The binder, an antibody Fv, covers a mostly helical surface of an HTH araC/xylS-type domain-containing protein from Niastella, where charged side chains border valines and aromatic rings. All structures and effects on binding described here are computed, not measured.

Target sequence: MKRSTTLSVQDINRVQEAAQILARHLSQDITIKELAGLVLLSEKKLKLGFKHEFEMGVHAYLRYIRLEKVKELLVQNKPLKAIAKESGFKSESGLSKTFKKVVGVTPGEWKTRYEQLDRVI

Starting design: VH: QVQLQESGPGLVKPSETLSLTCAVSGYSNLSKYLLGWIRQPPGKGLEWIGSIYESLLTYYNPSLKSRVTISVDTSKNQFSLKLSSVTAADTAVYYCAGSQYYLTLFSNWGQGTLVTVSS VL: QSVLTQPPSVSAAPGQKVTISCSGSSSNELGYPVSWYQQLPGTAPKRLIYDNKWRPSGIPDRFSGSKSGTSATLGITGLQTGDEADYYCGTLDDKGNVVFGGGTKLEIK

Folding the sequences together gives this model.
């Protein structure tokens, strides 16, 4: 057993900053090492901070926000090929497989259900 | 702090519909969350009944799917369970539960309410 | 649909360590994150572990989790009489359905 790593208030703020960097650059292949450097954290603290703040790792968080972008673009009726590029997926099939694994339905099924439900205010 | 509380009749007659409501506090928008119902027959394990994610996507236990409806009322910050055509086998403690994230499963649970199916 | 197998019971003395296993029934792989729940007598389940090994805030570090490609394990060290409870693993199957293990009763002797 090694000493546990404690996250300061500053460390938490830097984790939140890292999350904002990911959100602004969804299509980039930024590494954990590069991201940690940008916010002045060790890789260990960055990984622990994401688990603490978001209950998921850095890569999982990026995947999550990419899929949120996919939902946004599906509502705009963009073709799936364009959605993949804009959200940072390398292919339509990779996007669809990941979306189904994380969301539980295909992008098309999600969009259909969204249009059926989101009709009125 | 997130709190969930079940409410509804504790006694339901066979063949009728079991109906429960879960009131949620601490979530500001239920349409962003995973919300679910789990039951536990006396002396037995947990049985997942179903979930609704983002007030949109429903997932039902295949063994119950034909009898289950889960819905969300975002204006009241509540979600509900209806289980039709009940029998004595549906007697259980019913829990509602929630989570911010789908993949990490339920992070918060109500205290549970016993529903007895009896004539 | 996946079935999660847990031992029905385990027992140990105060201060000792125990492990509780959770195994998938089909390919012996758990393709989705595993969570662990403690259910004290007469109470609702409480999440002890999420995403295989992480503790929610407020869960002491004597609770630990791990997953290998065929099973998941909950470890409890420094056992206390208050740890006497039922323990459940939970995960998603490949259809997005929630699956719980059958539960393990921990007895402290």
């Amino acid at each position: 057993m090694k000493r546990s790593t404690t996250l300061s208030v500053q460390d938490i703020n830097r984790v939140q900053e890292a999350a904002q960097i990911l959100a602004r650059h969804l299509s980039q292949d930024i590494t954990i090492k590069e991201l940690a450097g940008l916010v002045l954290l060790s890789e260990k603290k960055l990984k622990l901070g994401f688990k603490h703040e978001f209950e998921m790792g850095v890569h999982a968080y990026l995947r999550y926000i990419r899929l949120e972008k996919v939902k946004e673009l599906l509502v705009q009726n963009k073709p799936l090929k364009a959605i993949a590029k804009e959200s940072g997926f390398k292919s339509e099939s990779g996007l669809s497989k990941t979306f189904k694994k994380v969301v539980g339905v295909t992008p098309g099924e999600w969009k259909t259900r969204y249009e059926q439900l989101d009709r009125v205010i | 702090q997130v709190q969930l509380q079940e409410s509804g009749p504790g006694l339901v007659k066979p063949s009728e519909t079991l109906s429960l409501t879960c009131a949620v506090s601490g979530y500001s928008n239920l349409s962003k969350y995973l919300l679910g119902w789990i039951r536990q027959p006396p002396g037995k394990g947990l049985e997942w009944i179903g979930s609704i994610y983002e007030s949109l996507l429903t997932y039902y236990n295949p063994s119950l799917k034909s009898r289950v409806t889960i819905s969300v009322d975002t204006s009241k910050n509540q979600f509900s369970l209806k289980l039709s055509s009940v029998t004595a086998a549906d007697t259980a403690v019913y829990y509602c539960a929630g989570s911010q994230y789908y993949l990490t499963l339920f992070s918060n649970w109500g205290q549970g309410t016993l529903v007895t199916v009896s004539s | 649909q996946s079935v999660l197998t847990q031992p029905p019971s385990v027992s140990a003395a105060p201060g000792q360590k125990v492990t509780i296993s959770c195994s998938g029934s089909s390919s012996n792989e758990l393709g989705y994150p595993v969570s662990w729940y403690q259910q004290l007598p007469g109470t609702a389940p409480k999440r002890l572990i999420y995403d295989n090994k992480w503790r929610p805030s407020g869960i002491p570090d004597r609770f630990s989790g791990s997953k290998s490609g065929t099973s998941a394990t909950l470890g409890i060290t420094g056992l206390q009489t208050g740890d006497e409870a039922d323990y459940y693993c939970g995960t998603l199957d490949d259809k997005g359905n929630v699956v719980f293990g059958g539960g393990t009763k921990l007895e402290i002797k």

H: and L: mark the binder's heavy and light chains, and unprefixed residues belong to the target. Numbering is sequential along each chain.

Problem: L:Asp51, in CDR-L2, forms a salt bridge with Lys51. What follows from mutating L:aspartate 51 to alanine?

Solution: The design is predicted to bind worse and is set aside. No reliable binding pose emerges, probably because a methyl group cannot replace the carboxylate that pairs with the lysine.

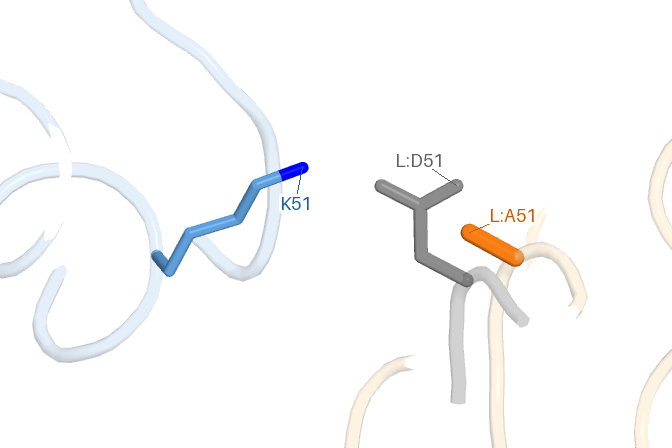
L:Aspartate 51 to alanine beside Lys51, with the old side chain gray, the new one orange and the target blue. These views use one predicted model apiece and draw its polar contacts as dashes; the text follows the consensus of the predictions, so the two can differ.

Problem: H:Leu103, in CDR-H3, rests against Val102. How does H:leucine 103 to arginine fare?

Solution: The mutation is predicted to be harmful, so leucine stays. The pose becomes uncertain; a long, charged side chain is presumably a poor partner for valine.

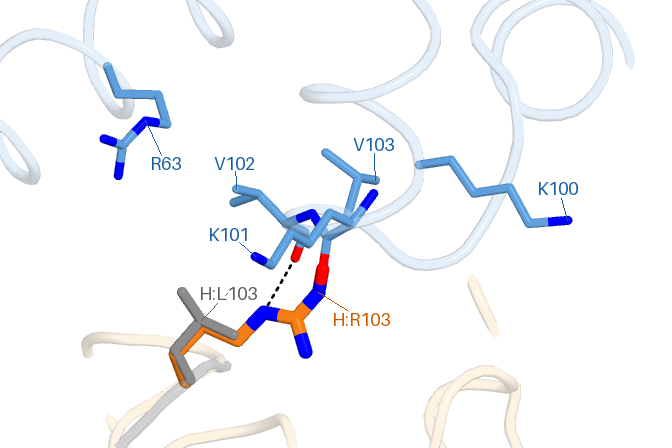
H:Leucine 103 to arginine, with Arg63, Lys100, Lys101, Val102 and Val103.

Problem: H:Leu56, in CDR-H2, lies against Trp110, Arg113, Tyr114 and Leu117, and its backbone hydrogen-bonds to Arg113. H:Leu103 meets Val102. What if H:leucine 56 to glycine is combined with H:leucine 103 to aspartate?

Solution: This design is predicted to bind far worse, and the starting design stands. It cannot be placed with confidence. Both mutations remove a nonpolar contact, so either could be responsible.

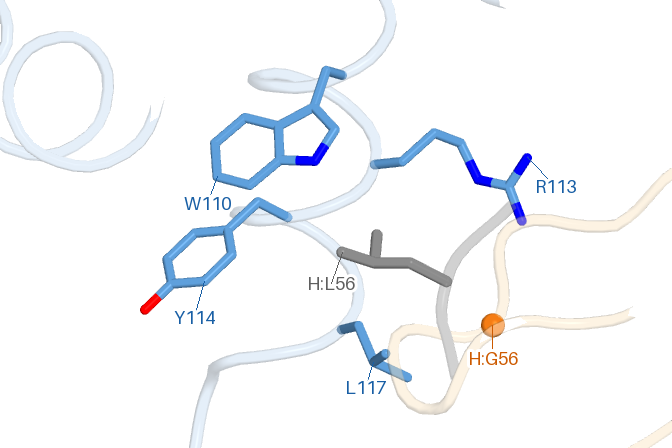
H:Leucine 56 to glycine, laid onto the earlier design's pose, with Trp110, Arg113, Tyr114 and Leu117.

Problem: At that same patch of Trp110, Arg113, Tyr114 and Leu117, what does H:leucine 56 to phenylalanine do?

Solution: It is predicted to be helpful, giving the best design so far. The ring touches all four residues and probably covers this largely nonpolar patch more fully. The backbone hydrogen bond to Arg113 goes, while one appears between the L:Gly31 backbone and Lys101.

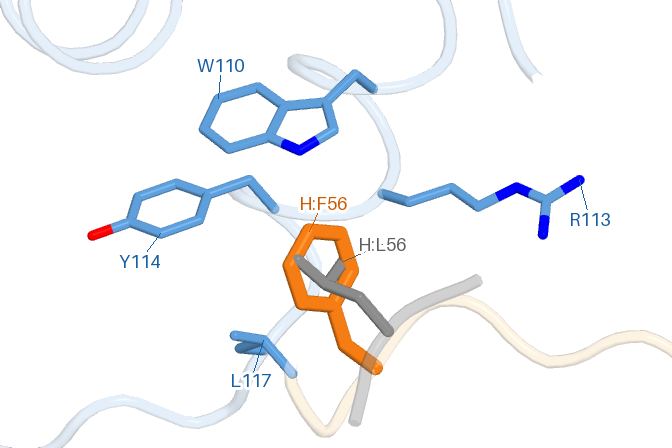
H:Leucine 56 to phenylalanine, with Trp110, Arg113, Tyr114 and Leu117.

Problem: H:Glu54, in CDR-H2, makes a salt bridge with Lys71 and a hydrogen bond to Trp110, but sits near the like charge of Glu68. H:Tyr102, in CDR-H3, contacts Val102, Val103 and Gly104. What comes of H:glutamate 54 to serine with H:tyrosine 102 to asparagine?

Solution: The pair is predicted to be harmful and is dropped. Serine only grazes Lys71, and asparagine trades the ring's packing for a hydrogen bond to the Val102 backbone. These losses seem to outweigh any relief of repulsion from Glu68.

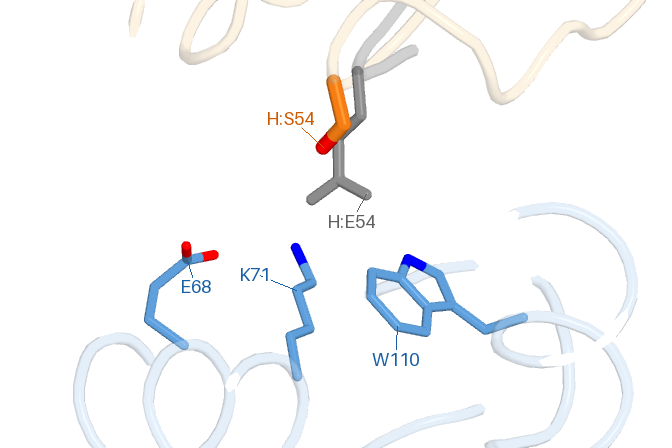
H:Glutamate 54 to serine, with Glu68, Lys71 and Trp110.

Problem: H:Phe56 covers the Trp110 patch, and nearby H:Tyr59 hydrogen-bonds to the Val103 backbone. What about H:phenylalanine 56 to valine with H:tyrosine 59 to isoleucine?

Solution: The design is predicted to bind far worse and is discarded. Its pose is unresolved. Valine has less reach and isoleucine has no hydroxyl to donate a hydrogen bond, so both may contribute.

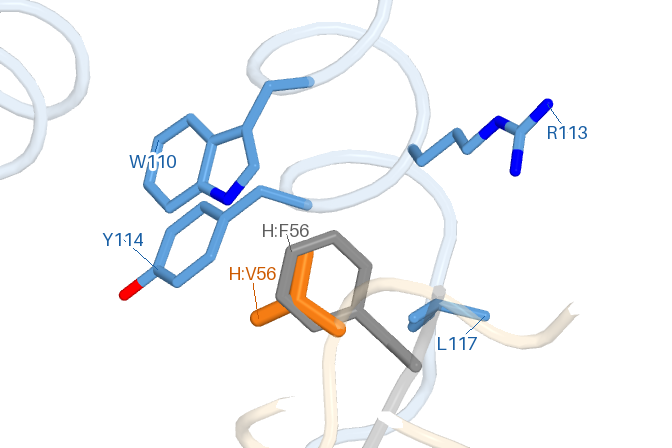
H:Phenylalanine 56 to valine, with Trp110, Arg113, Tyr114 and Leu117.

Problem: H:Leu57, also in CDR-H2, nestles against Val105, Trp110 and Arg113. What is the effect of H:leucine 57 to tyrosine?

Solution: This single mutation is predicted to be very harmful, and leucine remains. With no dependable pose the cause is uncertain, but the space may be too tight for a rigid ring.

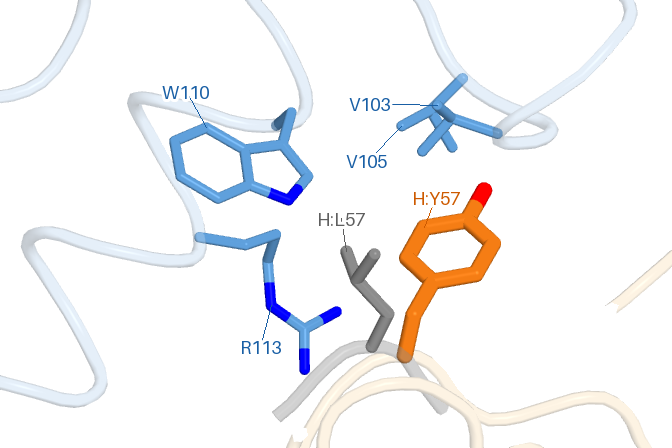
H:Leucine 57 to tyrosine, with Val103, Val105, Trp110 and Arg113.

Problem: H:Leu57 has those same neighbours, and L:Tyr32, in CDR-L1, leans on Lys101. How does H:leucine 57 to aspartate fare alongside L:tyrosine 32 to alanine?

Solution: The result is predicted to bind far worse and is not kept. No convincing complex forms. Aspartate could put a charge against nonpolar surface, while alanine removes the ring beside the lysine.

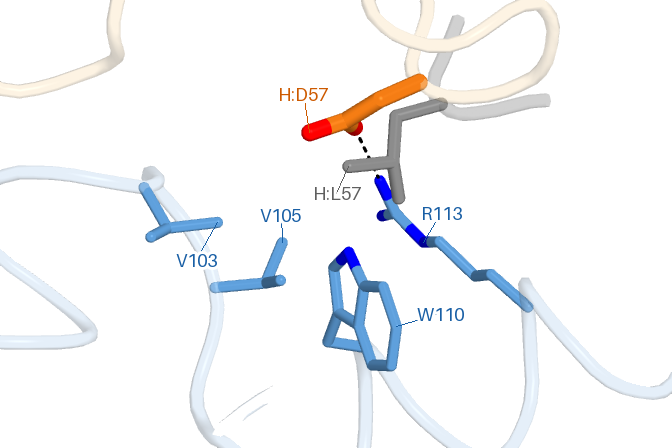
H:Leucine 57 to aspartate, with Val103, Val105, Trp110 and Arg113.

Problem: H:Tyr33, in CDR-H1, has no consistent target contact, and L:Trp54, in CDR-L2, lies against Lys51. What happens with H:tyrosine 33 to lysine and L:tryptophan 54 to aspartate?

Solution: The design is predicted to bind better, and both mutations carry forward. Aspartate keeps the contact with Lys51 and adds a second salt bridge to it, though L:Tyr50 loses its hydrogen bond to that residue's backbone. H:Lys33 makes no lasting contact. The charge pair is a plausible explanation, but neither mutation is tested alone.

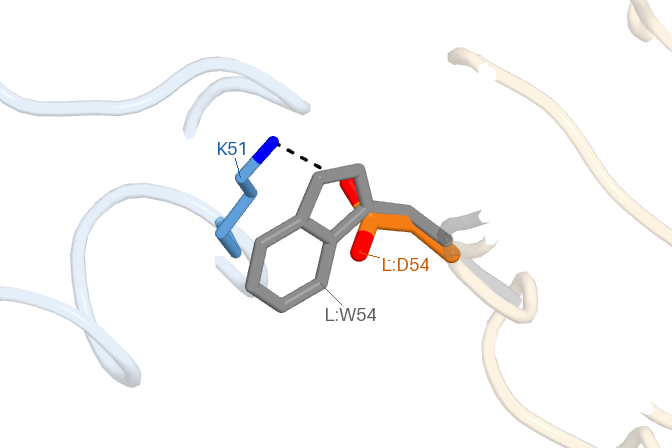
L:Tryptophan 54 to aspartate, with Lys51.

Problem: H:Glu54 engages Lys71 and Trp110 near Glu68, and L:Asp54 now pairs with Lys51. What do H:glutamate 54 to asparagine and L:aspartate 54 to proline do together?

Solution: They are predicted to be very harmful, and both acids stay. The binder's placement becomes unclear. Each mutation removes a lysine's charged partner, and proline may also distort its loop.

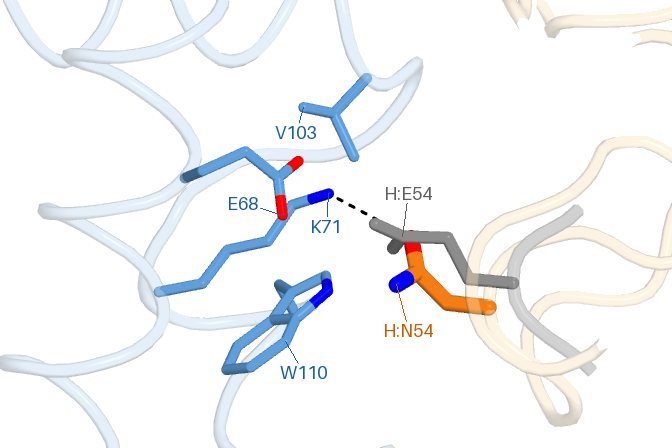
H:Glutamate 54 to asparagine, with Glu68, Lys71, Val103 and Trp110.

Problem: H:Phe56 sits on the Trp110 patch, and the framework residue L:Tyr50 touches Glu55. What results from H:phenylalanine 56 to tyrosine with L:tyrosine 50 to tryptophan?

Solution: Although both positions stay aromatic, the design is predicted to bind far worse and is left behind. It lacks a trustworthy pose. The added hydroxyl or the larger indole may not fit, but the two cannot be told apart.

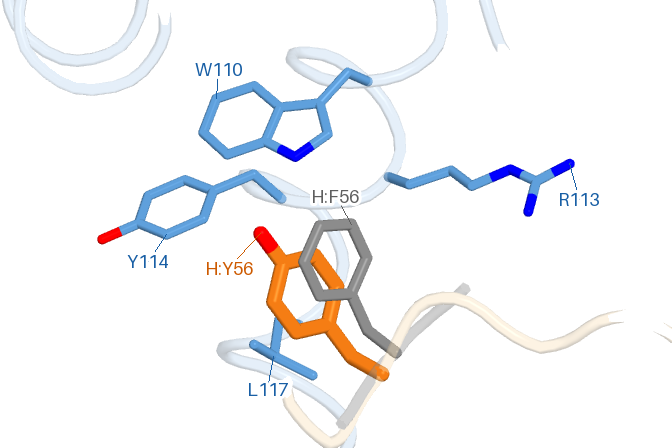
H:Phenylalanine 56 to tyrosine, with Trp110, Arg113, Tyr114 and Leu117.

Problem: H:Tyr102 now only brushes Val102 and Val103, and L:Leu30, in CDR-L1, has no regular target contact. How about H:tyrosine 102 to arginine with L:leucine 30 to glycine?

Solution: Together they are predicted to be helpful, making this the best design so far. Arginine hydrogen-bonds to the backbone of Lys101 and Val102 and lies along Val103, while glycine lightly touches Lys101. Arginine's reach and multiple donors probably suit the backbone carbonyls here, though glycine may contribute too.

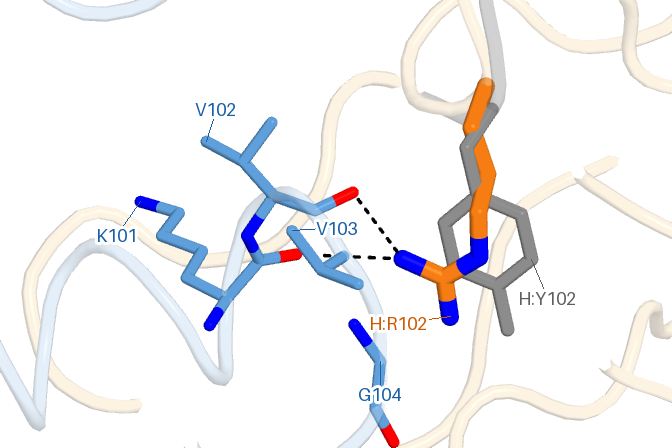
H:Tyrosine 102 to arginine, with Lys101, Val102, Val103 and Gly104.

Problem: L:Tyr32 rests on Lys101, and L:Gly96, in CDR-L3, makes no stable contact. What follows from L:tyrosine 32 to tryptophan with L:glycine 96 to histidine?

Solution: The design is predicted to bind worse, so neither is adopted. Tryptophan still meets Lys101 and histidine reaches Gly104. However, H:Arg102 loses its hydrogen bond to Lys101, and both it and H:Tyr53 lose contact with Val103, suggesting that the added bulk displaces them.

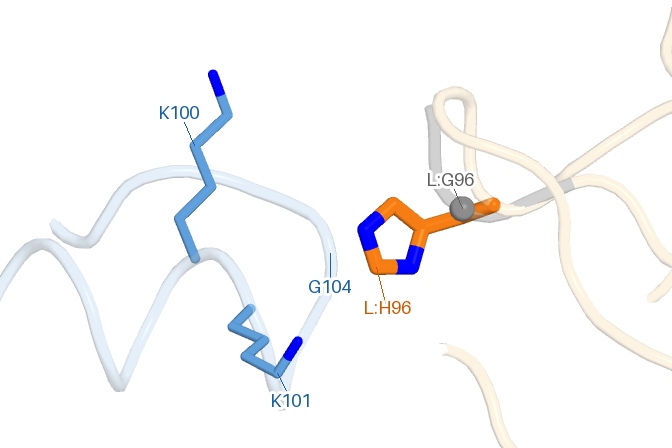
L:Glycine 96 to histidine, with Lys100, Lys101 and Gly104.

Problem: H:Thr104, in CDR-H3, skims Glu55, and L:Gly96 has no persistent contact. What if H:threonine 104 to serine accompanies L:glycine 96 to histidine?

Solution: The pair is predicted to be harmless but no real gain, and is not kept. Serine still skims Glu55. Histidine touches Val102, Val103 and Gly104, and both it and L:Tyr32 hydrogen-bond to the Lys101 backbone. H:Glu54 gains packing against Trp110 and is no longer close to Glu68. Yet H:Arg102 loses its bond to Lys101 and H:Tyr53 leaves Val103, so gains and losses apparently cancel.

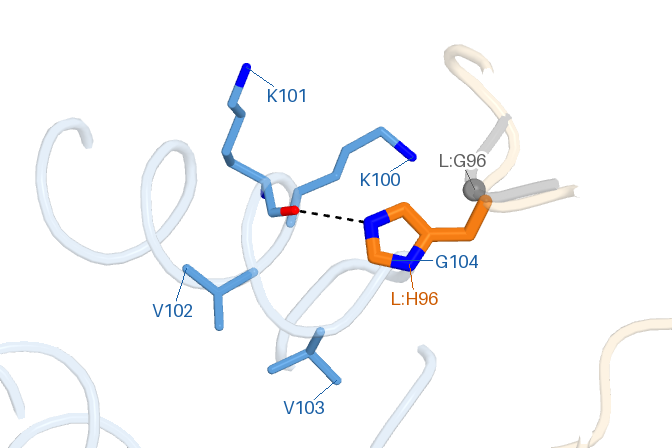
L:Glycine 96 to histidine, with Lys100, Lys101, Val102, Val103 and Gly104.

The best design overall carries H:Lys33, H:Phe56, H:Arg102, L:Gly30 and L:Asp54. It has a confidently modelled interface and is predicted to bind far better than the starting design.

Final design: VH: QVQLQESGPGLVKPSETLSLTCAVSGYSNLSKKLLGWIRQPPGKGLEWIGSIYESFLTYYNPSLKSRVTISVDTSKNQFSLKLSSVTAADTAVYYCAGSQYRLTLFSNWGQGTLVTVSS VL: QSVLTQPPSVSAAPGQKVTISCSGSSSNEGGYPVSWYQQLPGTAPKRLIYDNKDRPSGIPDRFSGSKSGTSATLGITGLQTGDEADYYCGTLDDKGNVVFGGGTKLEIK

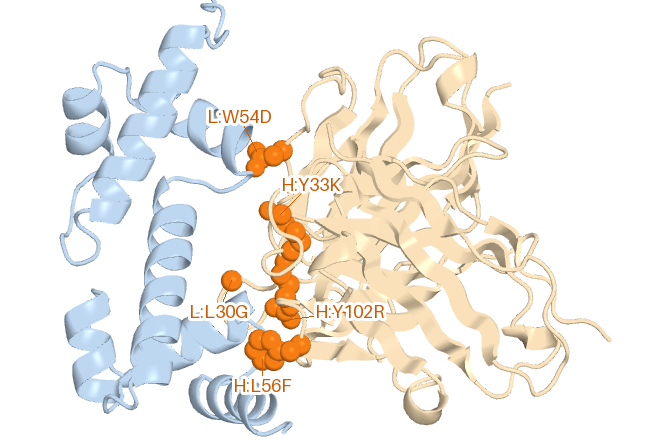
The whole final complex, with the target pale blue, the binder pale orange and side chains that differ from the start as orange spheres.

For this target, the predictions favor phenylalanine at H:56 against Trp110, Arg113, Tyr114 and Leu117, with leucines at H:57 and H:103 against Val105 and Val102. They favor acids facing lysines: H:Glu54 at Lys71, and L:Asp51 and L:Asp54 at Lys51. Along Lys101 to Val103, they favor hydrogen-bond donors for the backbone, H:Arg102 and H:Tyr59, with L:Tyr32 beside the lysine. Several of these preferences rest on paired mutations and are less certain. The predictions argue against removing those acids, shrinking H:56, placing charge at H:103, putting tyrosine at H:57, or adding bulk that costs H:Arg102 its contacts.